# Reading a minibinder's interface with a pyrimidine nucleoside phosphorylase

The target is a bacterial pyrimidine nucleoside phosphorylase C-terminal domain-containing protein, possibly just one domain of it.

Target sequence: MGNSLEISEAIAALRGEGPPDLVRLARVAGAEMLVRARRARDTRAGLAKIDRALDDGSGLAKFRELVAAQGGDPKVVDDRARLPRAPRVETLRAARTGYVAAIAADGVGIASVRLGAGREKKGDPIDNRTGIVLHAKVGDRVERGQPYADVHVAGKPGDADAIGMVRDAFRWSARHVAPRRLILGRIASRAD

Starting binder, 63 residues: MSKLFDKIIEEFEEYAKKIGDEELEKLIKKLKKFRYSSSEAIALISLIMAAIEKDDDDKFKKS

A model of the two together, with the target as the first chain:
């Protein structure tokens, strides 16, 4: 999948513009990988190397090279407006103030496929314009009327079902919900 | 995982083989099993490769 939303988000992260959780994940996981590959003595040294690649733009330049090597248009890295966009965005807003208790990843995934951002069968077409942007994660407090997801749709039959699937993937609690741990622990445990 | 992720990881794997870094090759195999979003994988791999290439360029200049 190289849909426009994920590419746009990655470019923003490589510029240091956020999202904060993505930048943090890339920094922390990147540092750990450098340590495990014996390219850094410790986590602090690994972070310094990753931060240098963020700060001097070499990470972004590397992505530009990767796009070109795969036959893509590297200019999208410099101008995200060149990425295809869906004709309509449906914003899902919280009906009540509360906390996100869970987000069913399989439900979001199925909705993404229904939007054309993924495949049901091998050979199915992919629409690079469509997809789902989550604005809230497990543990977030969300106020009534606050956006928690955007659904980018092509205007096809089945879009309403996909939007409903995204809405239904969110479970809500009136009580505080603990945030999930950052992914760093997964990388460390899987290295064994 | 998206086709873009697969292609990016292939470039990273080819780089590791090219420089003969067996520890990096092992780590890339483990990375393939981990579930990243496409945006996470792009950011992570781009930064790692940039950092490693900087190291390799610095070692070359010292030798």
């Amino acid at each position: 999948m190289g849909n426009s939303l994920e590419i746009s988000e990655a470019i923003a992260a490589l510029r240091g513009e956020g999202p904060p959780d993505l930048v943090r994940l890339a920094r922390v996981a990147g540092a750990e990988m450098l340590v495990r590959a014996r390219r850094a003595r410790d986590t602090r040294a690994g972070l310094a190397k990753i931060d240098r690649a963020l700060d001097d733009g070499s990470g972004l330049a590397k992505f530009r090279e990767l796009v070109a090597a795969q036959g893509g248009d590297p200019k999208v890295v410099d101008d995200r407006a060149r990425l295809p966009r869906a004709p309509r965005v449906e914003t899902l807003r919280a009906a009540r103030t509360g906390y996100v208790a869970a987000i069913a990843a399989d439900g979001v995934g199925i909705a993404s496929v229904r939007l054309g951002a993924g495949r049901e069968k091998k050979g199915d077409p992919i629409d690079n314009r469509t997809g789902i942007v989550l604005h809230a994660k497990v543990g977030d407090r969300v106020e009534r009327g606050q956006p928690y997801a955007d659904v980018h749709v092509a205007g096809k039959p089945g879009d309403a079902d996909a939007i409903g699937m995204v809405r239904d993937a969110f479970r809500w609690s009136a009580r505080h919900v603990a945030p999930r741990r950052l992914i760093l622990g997964r990388i460390a445990s899987r290295a064994d | 995982m998206s086709k873009l992720f697969d292609k990016i990881i292939e470039e990273f794997e080819e780089y590791a083989k090219k420089i003969g870094d067996e520890e990096l090759e092992k780590l890339i195999k483990k990375l393939k099993k981990f579930r990243y979003s496409s945006s996470e994988a792009i950011a992570l791999i781009s930064l790692i490769m940039a950092a490693i290439e900087k190291d390799d360029d610095d070692k070359f200049k010292k030798s």

Every structure here is a computed model, and every outcome is a prediction drawn from such models, not a measurement.

The binder lays its third helix across the target's helices, with I42, L44, L47, I48 and M49 against largely nonpolar surface. Its first two helices add flanking contacts. At the edges, binder D21 and D56 form salt bridges with target R39, E53 with target K62, and D55 with target K49. Each mutant is made from the best design so far, the working design, and compared with it.

## 1. What does E40A do?

The mutation is predicted to be harmless, though no gain, so the working design stays. In the third helix, glutamate lies against target L22 and L25, which alanine only grazes. That packing seems dispensable.

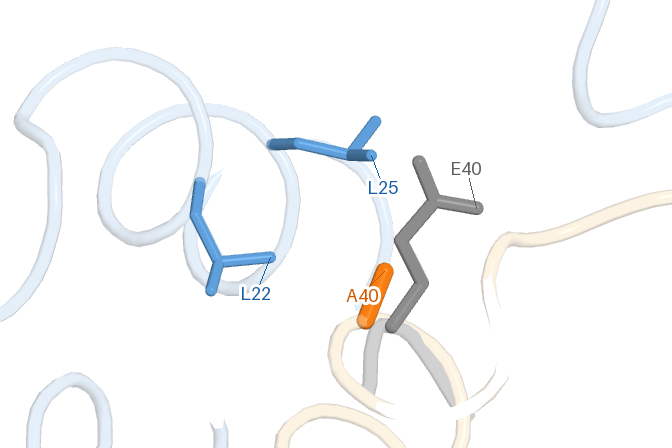
E40A beside target L22 and L25, with the old side chain gray, the new one orange and target residues blue. Each close-up shows one of several predicted models, with close polar atoms joined by dashes; a bond that most other predictions lack is treated as absent in the text.

## 2. How does L4Y/R35Y/E40R fare?

The modelled interface deteriorates sharply, and the mutant is dropped. Before, binder L4 met target I7, R35 brushed target R186, and E40 met target L22 and L25. Now the binder cannot be placed reliably, and no single mutation can be blamed.

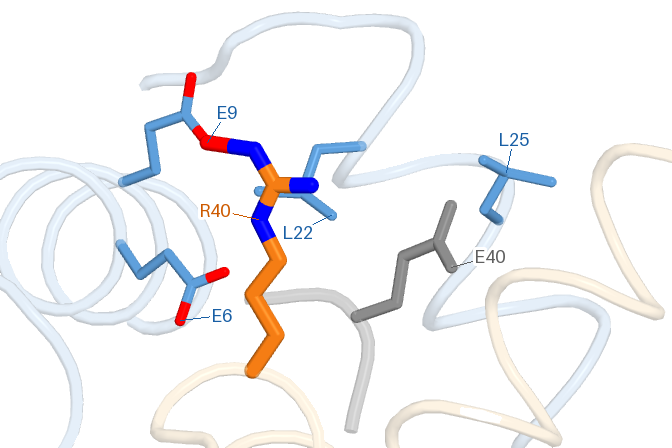
E40R with target E6, E9, L22 and L25.

## 3. What follows from L27F?

The modelled interaction is about as strong as before, so leucine stays. In the second helix, phenylalanine keeps leucine's contact with target M33 but loses target R36, while binder L31 leaves M33. The ring may simply trade one packing arrangement for another.

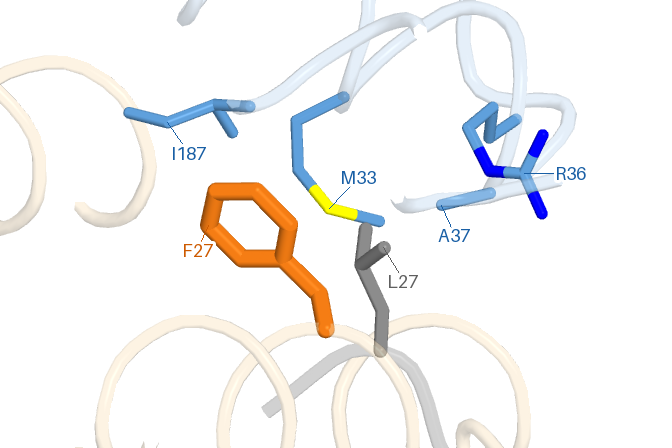
L27F with target M33, R36, A37 and I187.

## 4. What comes of F34S/Y36F/S46T?

The modelled interface improves, and this becomes the working design. In the binder's loop, serine gives up F34's contacts with target R186, I187 and R190, while position 36 moves from target I187 to L25. In the third helix, threonine keeps serine's partners, target L14, K62 and F63. Its extra methyl group may suit that greasy pocket, but the credit cannot be divided.

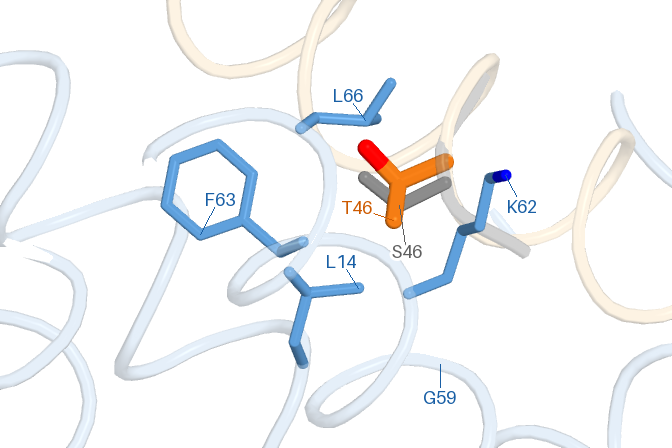
S46T with target L14, G59, K62, F63 and L66.

## 5. Where does F5E lead?

This mutant is superior by the score and is carried forward. Neither side chain at this first-helix position has a lasting contact with the target. Binder F36 gains target M33, but the contacts offer no direct explanation.

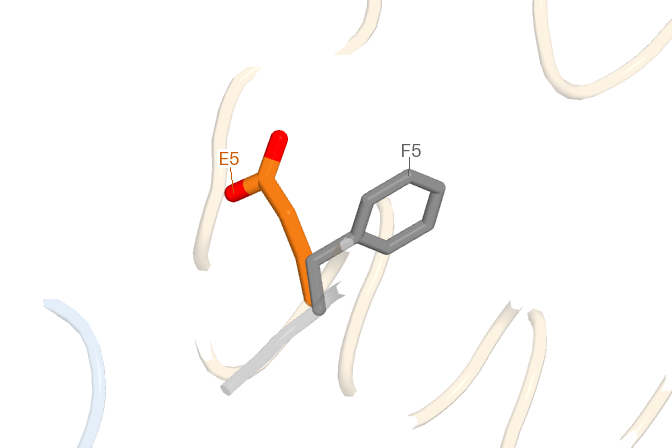
F5E, with no target residue near enough to draw.

## 6. What about A16M?

It is predicted to be harmful and is set aside. Neither alanine nor methionine, in the first helix, engages the target steadily. Binder L24 gains target A37, while F36 loses target M33 and I52 loses target R39. The longer side chain may disturb how the binder's helices fit together.

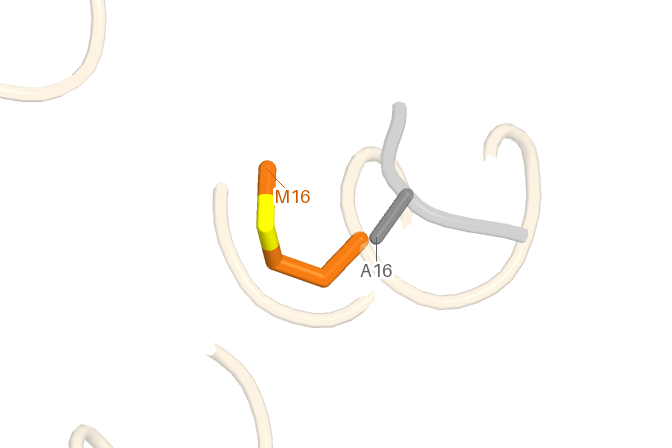
A16M, with no target residue in range.

## 7. What happens with L4E/L27D/F36Y?

The modelled interaction gets much weaker, and the working design stands. Binder L4 had packed against target I7, F63 and Q70, L27 against M33, and F36 against L25 and M33. None of the replacements holds a contact, and the binder shifts. Carboxylates are poor partners for nonpolar surface, a plausible cause, though no mutation is isolated.

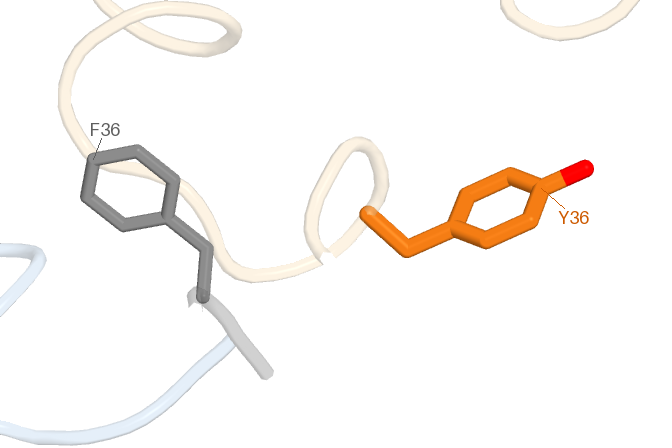
F36Y, with the old binder laid onto the new pose and no target residue close enough to draw.

## 8. How does M1E/E23M/L24H compare?

It is far inferior by the score and is discarded. In the second helix, methionine gives up E23's salt bridge with target R38, and binder D21 also loses its bridge to target R39. H24 settles against target A37, and the formerly free first residue grazes target R119 and I126. Lost charge pairing may matter, but the mutations cannot be separated.

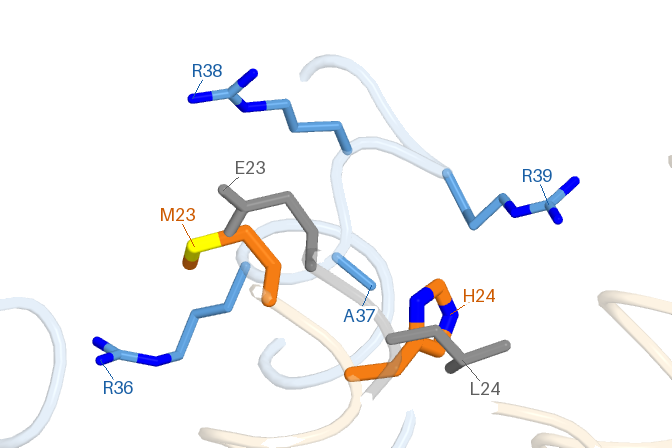
E23M and L24H with target R36, A37, R38 and R39.

## 9. What does A50R change?

The mutation is predicted to be advantageous and joins the working design. Alanine, in the third helix, touched only target K62. Arginine keeps that contact and also packs against and hydrogen-bonds to target S58. A long side chain with a polar tip appears to suit this rim.

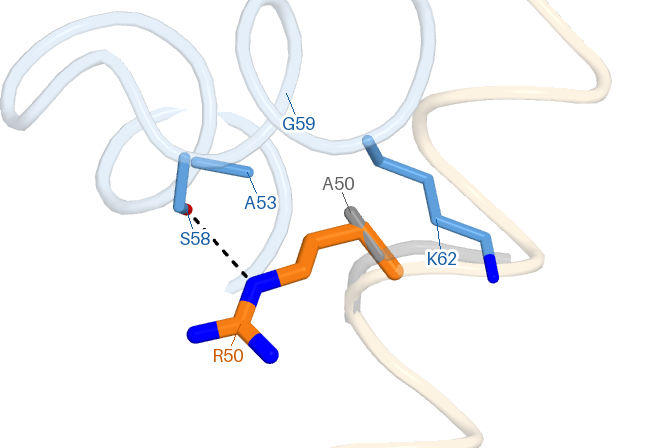
A50R with target A53, S58, G59 and K62.

## 10. What is the effect of L44A?

The modelled interface deteriorates badly, so leucine is kept. It spans target A26 and A29, whereas alanine reaches only A26. Binder L31 also loses target M33, and S39's hydrogen bonds with target E6 rearrange. Small target residues probably leave a hollow that needs a large nonpolar side chain.

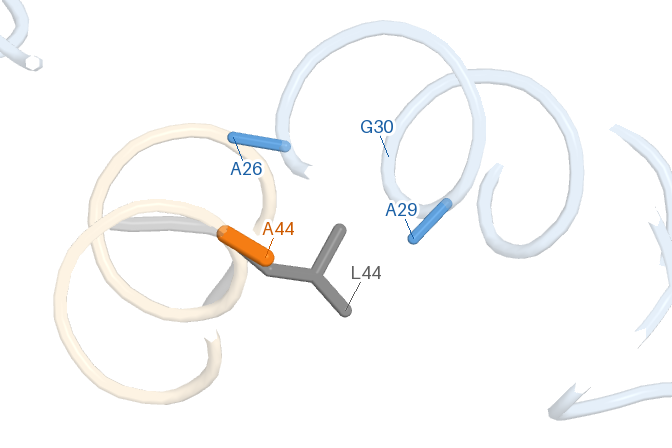
L44A with target A26, A29 and G30.

## 11. How does L4R turn out?

It is predicted to be severely damaging and goes no further. Arginine leaves leucine's patch of target I7, F63 and Q70, forming a salt bridge with target E6 and a hydrogen bond to the backbone of target A117. Binder K7 loses target Q70, and I8 loses F63 and L66. The new polar bonds apparently cannot repay the first helix's lost packing.

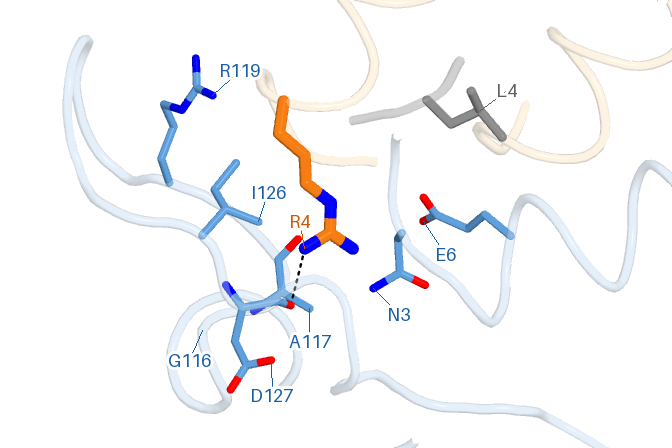
L4R, with the old binder laid onto the new pose, near target N3, E6, A117 and I126.

## 12. What does A16M do with R50 in place?

The mutant is far inferior by the score, and alanine stays. Position 16 still has no stable target contact. Binder L24 again gains target A37, and I52 this time loses target L34. An indirect effect on helix packing remains plausible, but the contacts do not explain the size of the loss.

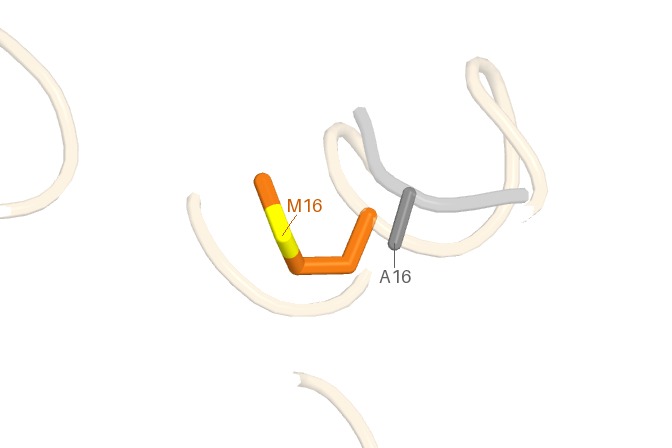
A16M, with no target residue nearby.

## 13. And A16M/S39A/K54R?

The modelled interaction becomes far weaker, and all three are dropped. M16 stays clear of the target. A39 keeps its backbone hydrogen bond to target E6 but loses serine's side-chain bonds to E6 and E9. R54, like lysine, sits near the like charge of target R52, but adds a salt bridge with target D56 and a hydrogen bond to target S58. Since A16M alone gives a large loss, the other mutations cannot be judged.

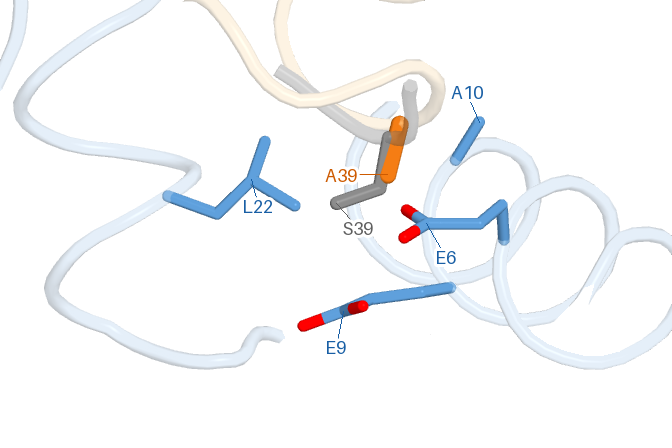
S39A with target E6, E9, A10 and L22.

## 14. What results from L4R/F12Y/E14K?

This first-helix combination is predicted to be very harmful and is not adopted. R4 abandons leucine's patch and merely brushes target I126. Y12 gains a contact with target L66 as binder I8 loses its own, and position 14 remains out of contact. L4R alone could account for the result.

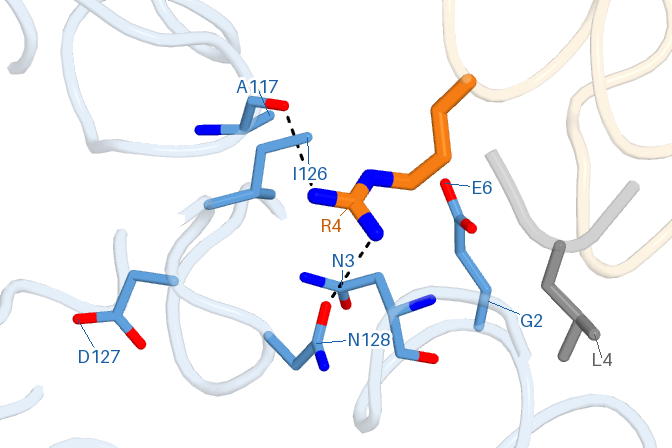
L4R, with the old binder laid onto the new pose, near target N3, E6, I126 and D127.

## 15. What does E40P bring?

The modelled interface deteriorates greatly, leaving the working design unchanged. Proline still touches target L22 and L25, but binder S38 loses its packing with target E6, and S39 its backbone hydrogen bond there. Proline's ring and missing amide hydrogen may distort the start of the third helix.

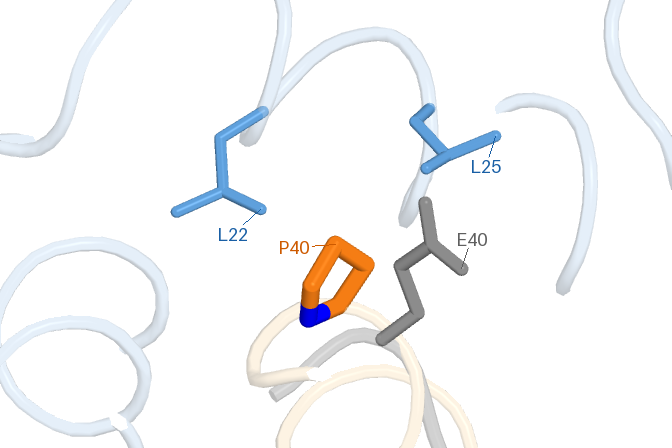
E40P with target L22 and L25.

## 16. How about E40D?

Aspartate is predicted to be highly damaging, so glutamate remains. It keeps target L22 but loses L25. Binder S39 loses its hydrogen bonds to target E6, although S38 gains one. Because alanine was tolerated earlier, shortness alone is an unlikely cause. A charge held close to the backbone and to the target's leucines may unsettle this turn.

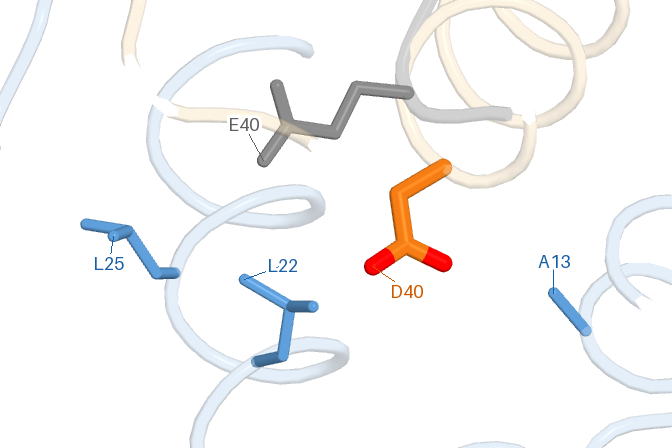
E40D with target A13, L22 and L25.

## 17. What happens with A41K?

It is predicted to be tolerated, without an advantage, and is not kept. Neither residue at this third-helix position makes steady contact with the target. Binder R35 and F36 gain target R190, while S39 loses target A10. There seems to be room for lysine but no partner.

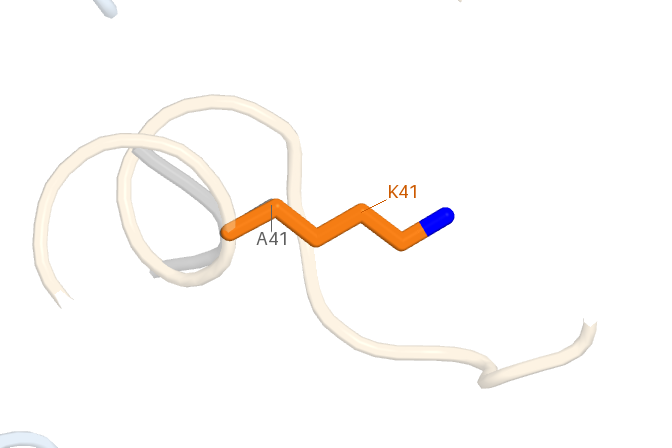
A41K, with no target residue close enough to show.

## 18. What is the result of D56S?

The modelled interaction gets weaker, and aspartate is retained. Late in the third helix, it forms a salt bridge with target R39, whereas serine holds no contact. Losing that charge pair is the likely cause.

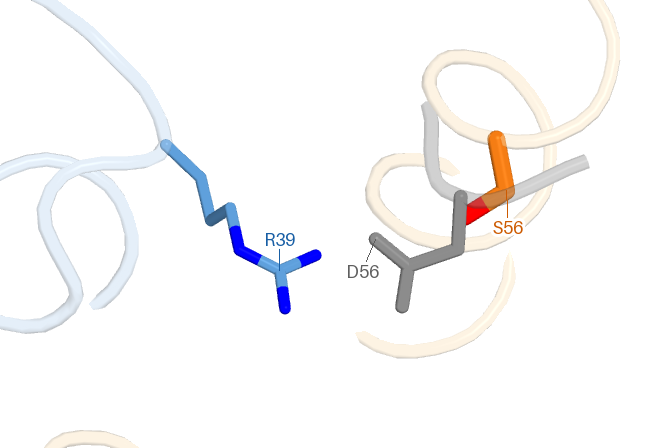
D56S beside target R39.

## What this target wants from a binder

The best design overall carries F5E/F34S/Y36F/S46T/A50R. It is far superior to the start by the score, and its interface is predicted with confidence.

Final binder: MSKLEDKIIEEFEEYAKKIGDEELEKLIKKLKKSRFSSSEAIALITLIMRAIEKDDDDKFKKS

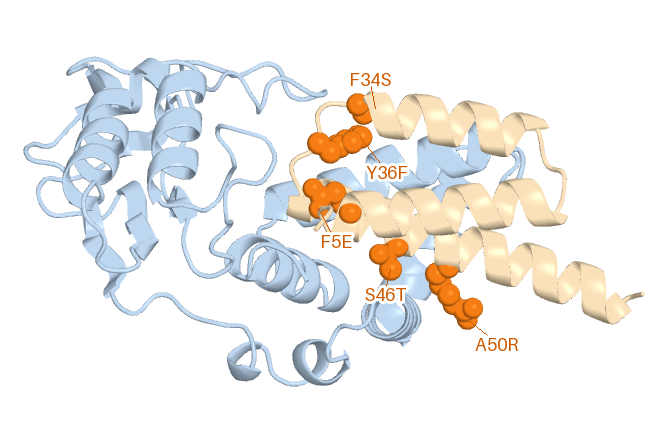
The final complex, with the target pale blue, the binder pale orange and side chains that differ from the start as orange spheres.

The predictions favor a nonpolar face on the binder's third helix. L44 needs its bulk against target A26 and A29. I42, L47, I48, M49 and I52 extend that face, though none was varied, and T46 arrived only in combination. On the flanks, the models favor leucine at binder position 4, against target I7 and F63, and accept leucine or phenylalanine at 27, against target M33.

At the rim, they favor arginine at binder position 50 to reach target S58, and aspartate at 56 to pair with target R39. Binder S39 hydrogen-bonds to target E6 and E9, though its importance is not isolated. Away from the interface, they prefer glutamate to phenylalanine at 5.

The predictions argue against arginine at binder position 4, methionine at 16, alanine at 44 and serine at 56. At 40, they accept glutamate or alanine and disfavor proline and aspartate.